Side-chain substitutions in a minibinder against a hemerythrin domain protein

The target is a hemerythrin domain-containing protein from Wohlfahrtiimonas.

Target sequence: MKRDPRLIEFSREHHSALKLGLLIKNSDDLPLLIKEIKKAKGMLLNHFAEEETDLLSIMNEMNSPNLVAQFESDHKQLRAYLHQSELALDDVKAFGALLTSHSRFEEKELFQAIQAYWAETETGNQ

Starting binder sequence: QSKKSSKSKSAKKKKALKQIKKIYKMLKEKRDLKKAKKLIKKLFKQLNIDQDYFDAADFDDDDDDDDEEYIYELYFLIEFLLILLLFKQ

Folding the sequences together gives this model.
Amino acid sequence: MKRDPRLIEFSREHHSALKLGLLIKNSDDLPLLIKEIKKAKGMLLNHFAEEETDLLSIMNEMNSPNLVAQFESDHKQLRAYLHQSELALDDVKAFGALLTSHSRFEEKELFQAIQAYWAETETGNQ
Amino acid sequence: QSKKSSKSKSAKKKKALKQIKKIYKMLKEKRDLKKAKKLIKKLFKQLNIDQDYFDAADFDDDDDDDDEEYIYELYFLIEFLLILLLFKQ
Repeated sequence: MKRDPRLIEFSREHHSALKLGLLIKNSDDLPLLIKEIKKAKGMLLNHFAEEETDLLSIMNEMNSPNLVAQFESDHKQLRAYLHQSELALDDVKAFGALLTSHSRFEEKELFQAIQAYWAETETGNQ
Repeated sequence: QSKKSSKSKSAKKKKALKQIKKIYKMLKEKRDLKKAKKLIKKLFKQLNIDQDYFDAADFDDDDDDDDEEYIYELYFLIEFLLILLLFKQ
């Protein structure tokens, strides 16, 4: 299914998140990883806020409480990592793993469900 | 590390980088994009990279307007390969 124009920018931000997660998975250079996380922090925090602003009401209309629960729980945990002033390597590795699984959850499950919902509700006889 | 093992890894990395350069030229010139995707998938397999990273790209192979977004996904995968080649332990 082609990505809906309303979700394209979120998906491009997920690609940046997935690249960061891959770097974290494949490096133990803590100063490098902290630098890269700090570079991404503003984009990631804005990404979470914009998704909450644009998508939560849609997810509630879909009556998808499990998707909402995972979405909000992941965002809360990711924000907690990003607001820590010091991250040990283990914290960085946990953050990278969560960032990866969350980005994949949104691409593979959440955005697919939202697009199916839009296709059903906006085009009429589907 | 054996000298033979270290030399084999360097040759494999160099060959992969040459392939990536060819693919990058195809993307820049906006030609043979489906062939470029197949070459990238082959590189993921040859380098023993988890197929889940290739599947992270959202392709619609049947699309009639896949020029811009299709190219974006291919660049995303190329950057993935570069990260792995430069940082893989």

Every complex described here is a computed model, and every binding outcome is a prediction rather than a measurement.

The starting design has no reliably modelled placement on the target, so its D52 has no assignable contacts. Would D52R leave it binding any differently? Yes, more weakly, by prediction. The variant cannot be placed either, so no contacts explain the drop. The starting design remains the current lead.

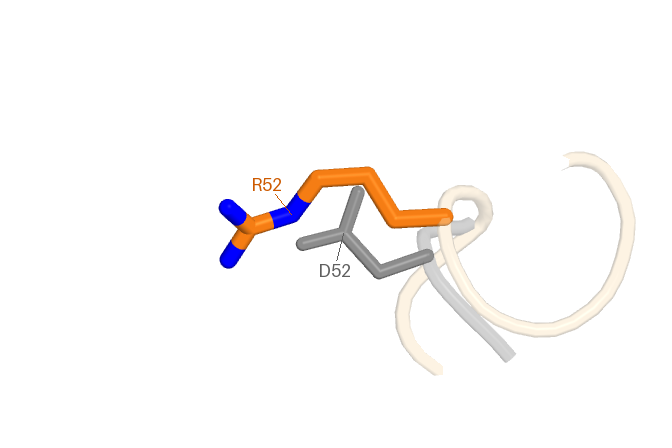
D52R, with the old side chain gray and the new one orange; target residues, blue when shown, are too distant to appear. These views use one predicted model apiece and draw its polar contacts as dashes; the text goes by what most predictions agree on, which may be fewer bonds.

Binder F80, in helix 4, likewise has no known partners. Should F80L be considered a downgrade? No, it is a large predicted upgrade and becomes the current lead. The binder now takes a defined position, with L80 against target K19 and L22. The smaller, branched leucine probably fits between these side chains better than a rigid ring.

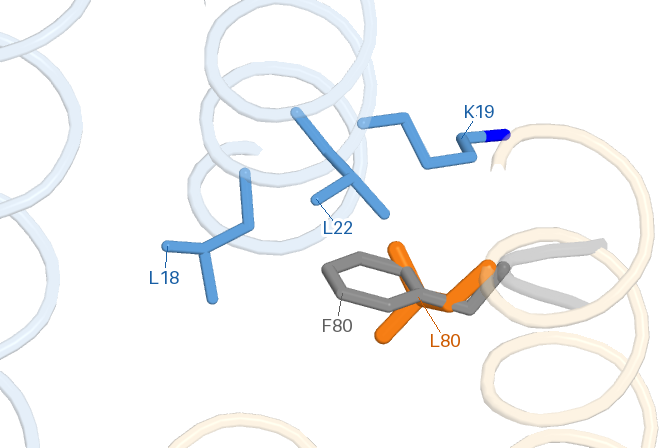
F80L with target L18, K19 and L22.

Binder Y53 rests on target L22 and R104, F76 on target H15 and K19, and I83 on target K19, L22 and L23, while K88 grazes target N26. Do Y53H, F76L, I83V and K88E together improve affinity? No, predicted affinity drops sharply, and the binder's placement becomes uncertain. Shrinking three packing residues at once may hollow out the interface, though no single substitution can be blamed.

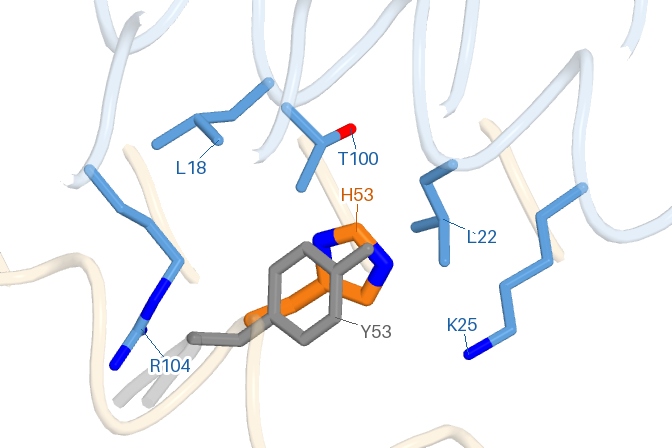
Y53H with target L18, L22, K25, T100 and R104.

How does L80D, which replaces the leucine lying against target K19 and L22, change affinity? The prediction is much lower, with no dependable binding position. Although aspartate could in principle pair with the lysine, burying its charge beside a leucine is probably costly. Since phenylalanine also fares poorly, the site seems to need a nonpolar side chain of moderate size.

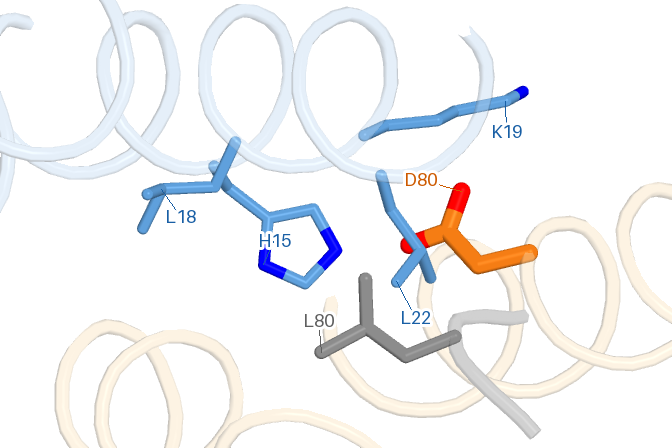
L80D with target H15, L18, K19 and L22.

Binder D62 brushes target K2, and E79 lies along target K19 and forms a salt bridge with it. Would D62H with E79L alter binding? Yes, predicted binding is far weaker, and the complex is no longer well defined. Losing the salt bridge is a plausible cause, but both substitutions remove a negative charge near a lysine, and their effects are not separated.

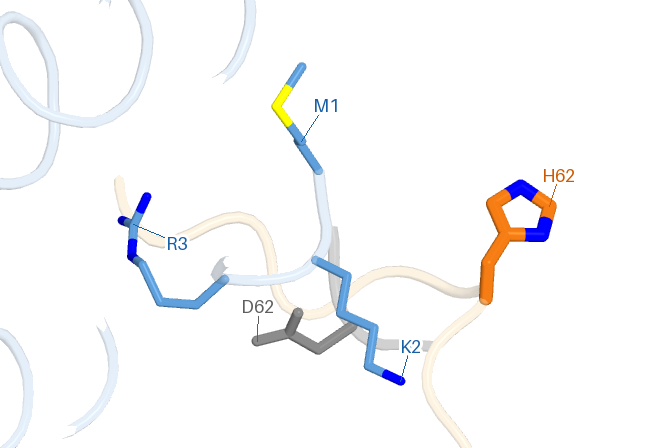
D62H with target M1, K2 and R3.

Binder F76 contacts target H15 and K19, and F87 contacts target L23, N26 and L32. Is F76Y with F87L a downgrade? Yes, a large one in the prediction, leaving no trustworthy placement. The added hydroxyl may be hard to bury, or the leucine may cover too little surface.

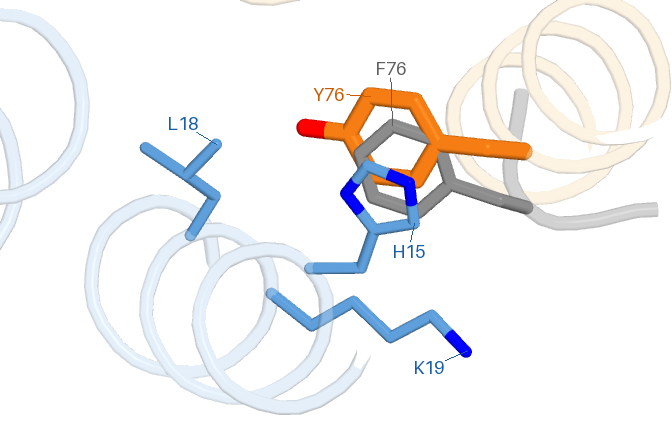
F76Y with target H15, L18 and K19.

Does D62E, at a loop position that only skims target K2, improve affinity? No, predicted affinity is steady, and the substitution is not kept. E62 makes no lasting contact, suggesting that the length of this peripheral acid matters little.

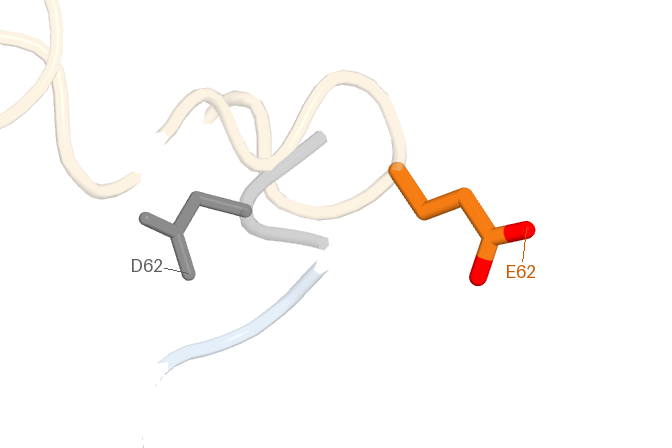
D62E, with no target residue near enough to show.

Binder D55 grazes target K108, D65 has no stable partner, E69 forms a salt bridge with target R12, and F76 lies on target H15 and K19. How do D55P, D65G, E69D and F76L change affinity? They are predicted to lower it greatly, and the binder loses its defined position. Proline may disrupt helix 3, and the shorter acid may miss its partner. F76L now appears in two heavy losses, which makes it suspect without isolating it.

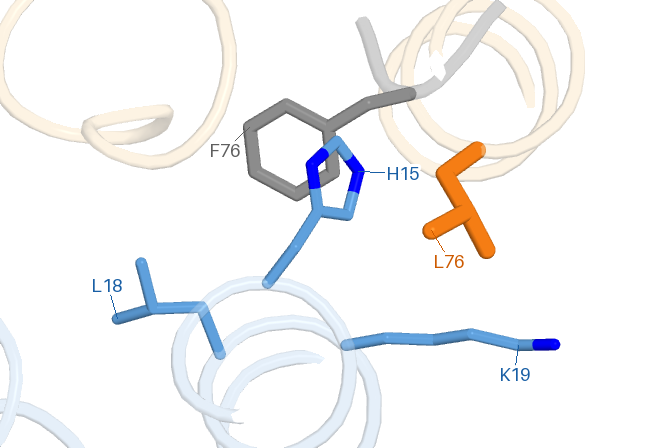
F76L with target H15, L18 and K19.

Binder D50 forms a salt bridge with target R104, while A56, in helix 3, scarcely reaches target H15 and L18. Would D50N with A56M bind any differently? No, essentially no differently in the model, so neither is adopted here. M56 packs against target L18 and R104, and the binder's D55 backbone gains a hydrogen bond to target K108. However, the bridge from position 50 disappears, as does one from binder D52 to target K108. Gains and losses may cancel.

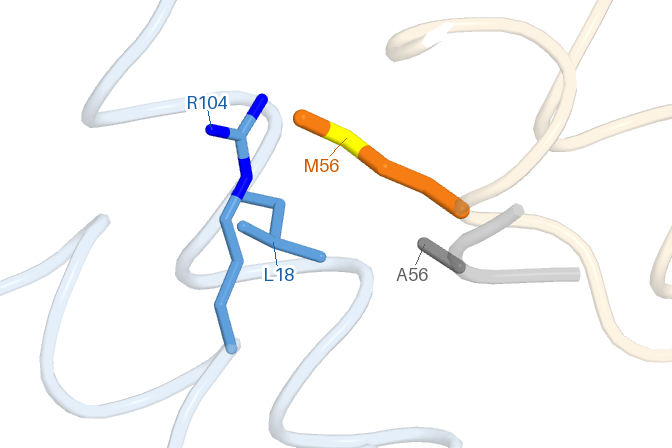
A56M with target L18 and R104.

Next to the lightly engaged A56, binder A57 sits in a loop without a steady contact. Is A56M with A57F a downgrade? No, it is a predicted upgrade, and both join F80L in the current lead. M56 meets target L18, R104, E107 and K108, while F57 meets target S11, H14, H15, L18 and E107. Binder D52 also gains a salt bridge to target R104, Y53 reaches target L18, and D58 hydrogen-bonds to the backbone of target M1. The larger side chains probably fill space that the alanines leave empty.

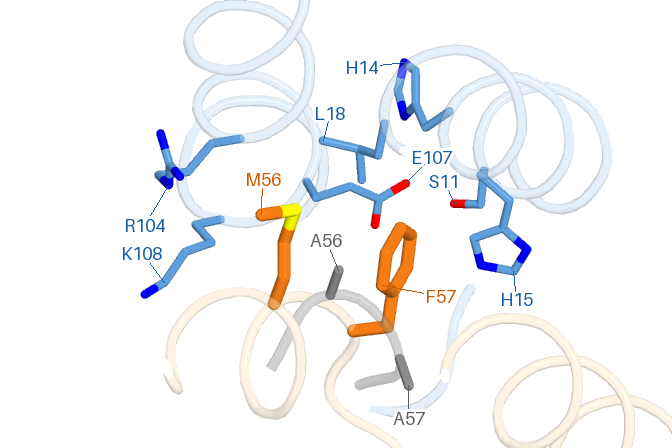
A57F and A56M with target S11, H14, H15, L18, R104, E107 and K108.

Binder M56 now holds that patch, D63 is free, F87 touches target L23 and L32, and K88 brushes target N26. Do M56Q, D63G, F87I and K88A improve affinity? No, predicted affinity drops. Q56 keeps the methionine's neighbours and adds a hydrogen bond to the backbone of target S103, but I87 loses target L32 and F57 loses target H14. Poorer nonpolar packing may outweigh the new bond, though the four effects cannot be untangled.

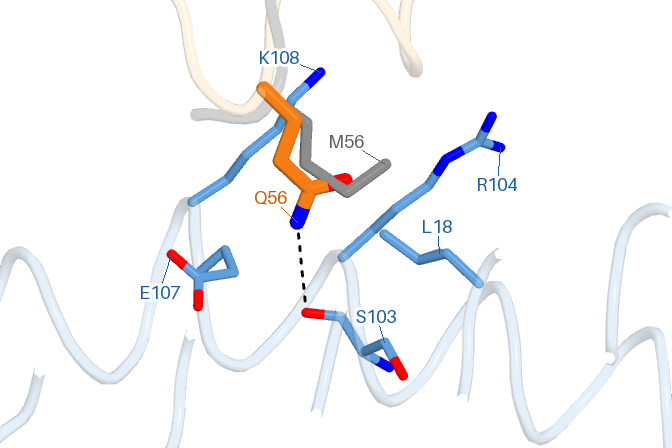
M56Q with target L18, S103, R104, E107 and K108.

How does E79P, at the helix 4 glutamate that pairs with target K19, change affinity? It is expected to lower it steeply. P79 hardly reaches that lysine, binder F76 loses it too, and binder E69 trades its salt bridge with target R12 for one with target K2. Proline removes the charge and probably distorts the helix as well.

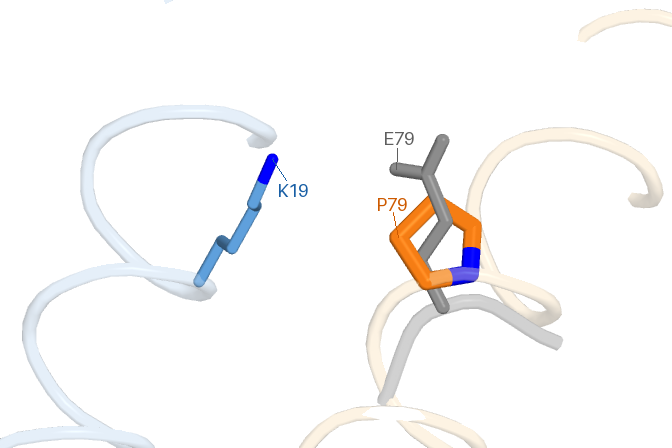
E79P with target K19.

Binder K28, in helix 1, and D63, in a loop, have no persistent target contacts. Would K28A with D63W alter binding? No, predicted binding is about the same, and the current lead stands. A28 stays clear of the target and W63 only grazes target K2, apparently too little to matter.

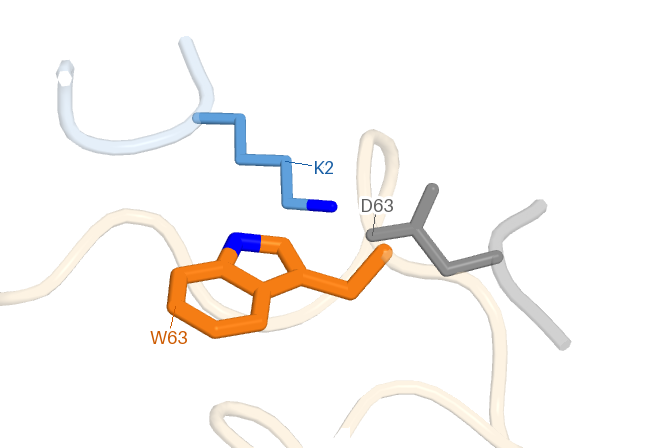
D63W with target K2.

Binder D58 hydrogen-bonds to the backbone of target M1, D63 is unengaged, F87 rests on target L23 and L32, and K88 skims target N26. Is the variant with D58A, D63W, F87H and K88R a downgrade? No, it is a computed upgrade, and all four are carried forward. W63 now packs against target K2, A58 brushes target M1 and Q112, H87 keeps only target L23, and R88 still skims target N26. Binder Y53 loses target L22. Laying tryptophan along a lysine may help, but D63W brought no gain alongside K28A, and the contacts do not clearly explain the improvement.

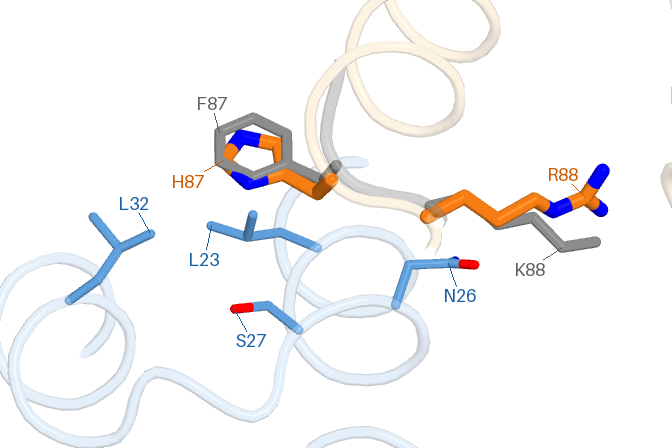
F87H and K88R with target L23, N26, S27 and L32.

Binder K38, in helix 2, has no regular partner, while L84 lies against target N26. Do K38R and L84V improve affinity? Yes, predicted affinity improves, and this variant becomes the current lead. V84 sits against target L22, Y53 regains that same leucine, and R88 forms a hydrogen bond to target N26. Because R38 remains unengaged, a better fit around the smaller valine is a plausible reason, although neither substitution is tested alone.

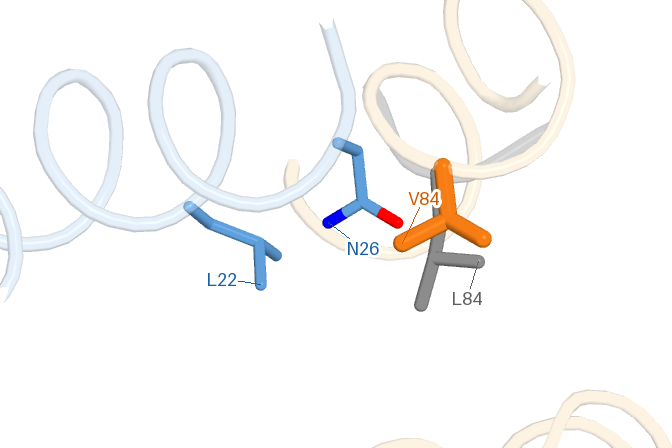
L84V with target L22 and N26.

Binder Y75 and L85 belong to helix 4 but make no sustained target contact. How do Y75N and L85V change affinity? They are predicted to leave it unchanged and are not kept. Neither new residue engages the target. Binder A58 settles onto target M1 while F57 loses target S11, shifts that seem minor or offsetting.

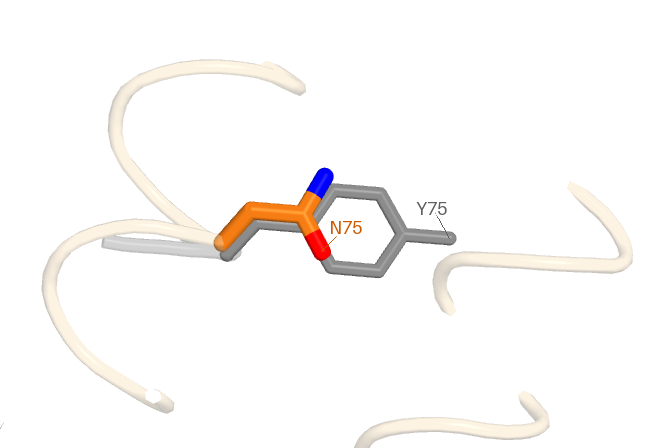
Y75N, with no target residue close enough to draw.

In the current lead, D62 has no steady partner. Would D62E make a difference in this setting? No, modelled binding is again essentially the same, and D62 stays. The glutamate also finds no partner, consistent with a position outside the interface.

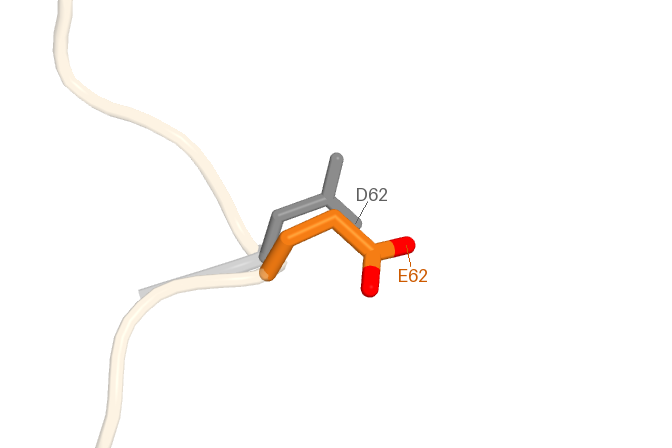
D62E, with no target residue in range.

Binder K9 and K12, in helix 1, make no lasting contact with the target. Should K9R with K12L be considered a downgrade? No, it is predicted to be a lateral move, and the current lead is retained. Neither replacement engages the target, which probably explains the indifference.

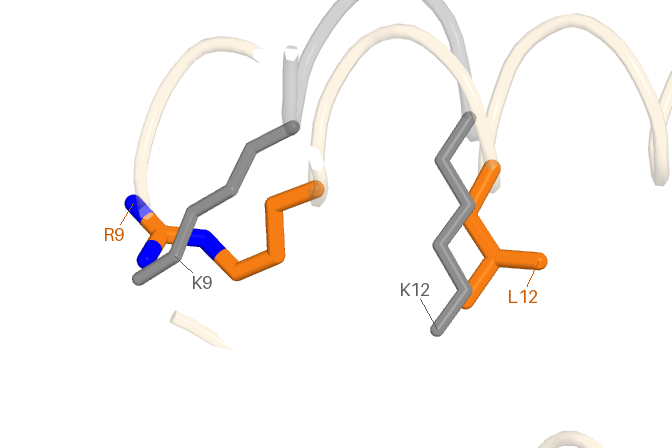
K9R and K12L, with no target residue nearby to show.

The best design overall carries K38R, A56M, A57F, D58A, D63W, F80L, L84V, F87H and K88R. It has a confidently modelled interface and is predicted to bind far better than the start.

Final binder sequence: QSKKSSKSKSAKKKKALKQIKKIYKMLKEKRDLKKAKRLIKKLFKQLNIDQDYFDMFAFDDDWDDDDEEYIYELYFLIELLLIVLLHRQ

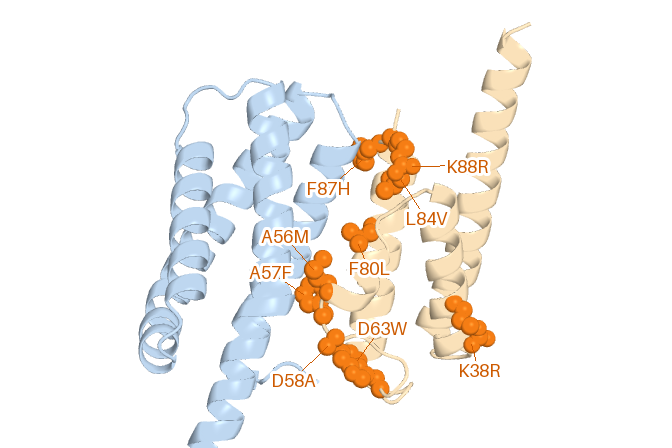
The whole final complex, with the target pale blue, the binder pale orange and side chains that differ from the start as orange spheres.

The predictions favor a binder that covers target H15, L18, K19, L22 and L23 with well-fitted, largely nonpolar side chains. Binder F76, L80, I83 and V84 supply these from helix 4, joined by Y53 from helix 3. The clearest single preference is leucine at binder position 80, over either phenylalanine or aspartate. A long nonpolar residue at 56 and an aromatic at 57 are favored as a pair, extending the packing toward target H14 and E107.

Around this core, the favored design meets the target's positive charges with acids: E79 for target K19, D50 and D52 for target R104, D52 also for target K108, and D67 for target K2. At the rim, binder W63 lies on target K2, Y72 on target R12 and H15, and H87 on target L23, while E73 and R88 hydrogen-bond to target H15 and N26, respectively.

The predictions argue against an acid at binder position 80, proline in the contacting helices, giving up E79, and shrinking several core residues at once. Every variant that replaces binder F76 also fares badly, though always with other substitutions present. Substitutions confined to positions away from the interface bring essentially no predicted gain.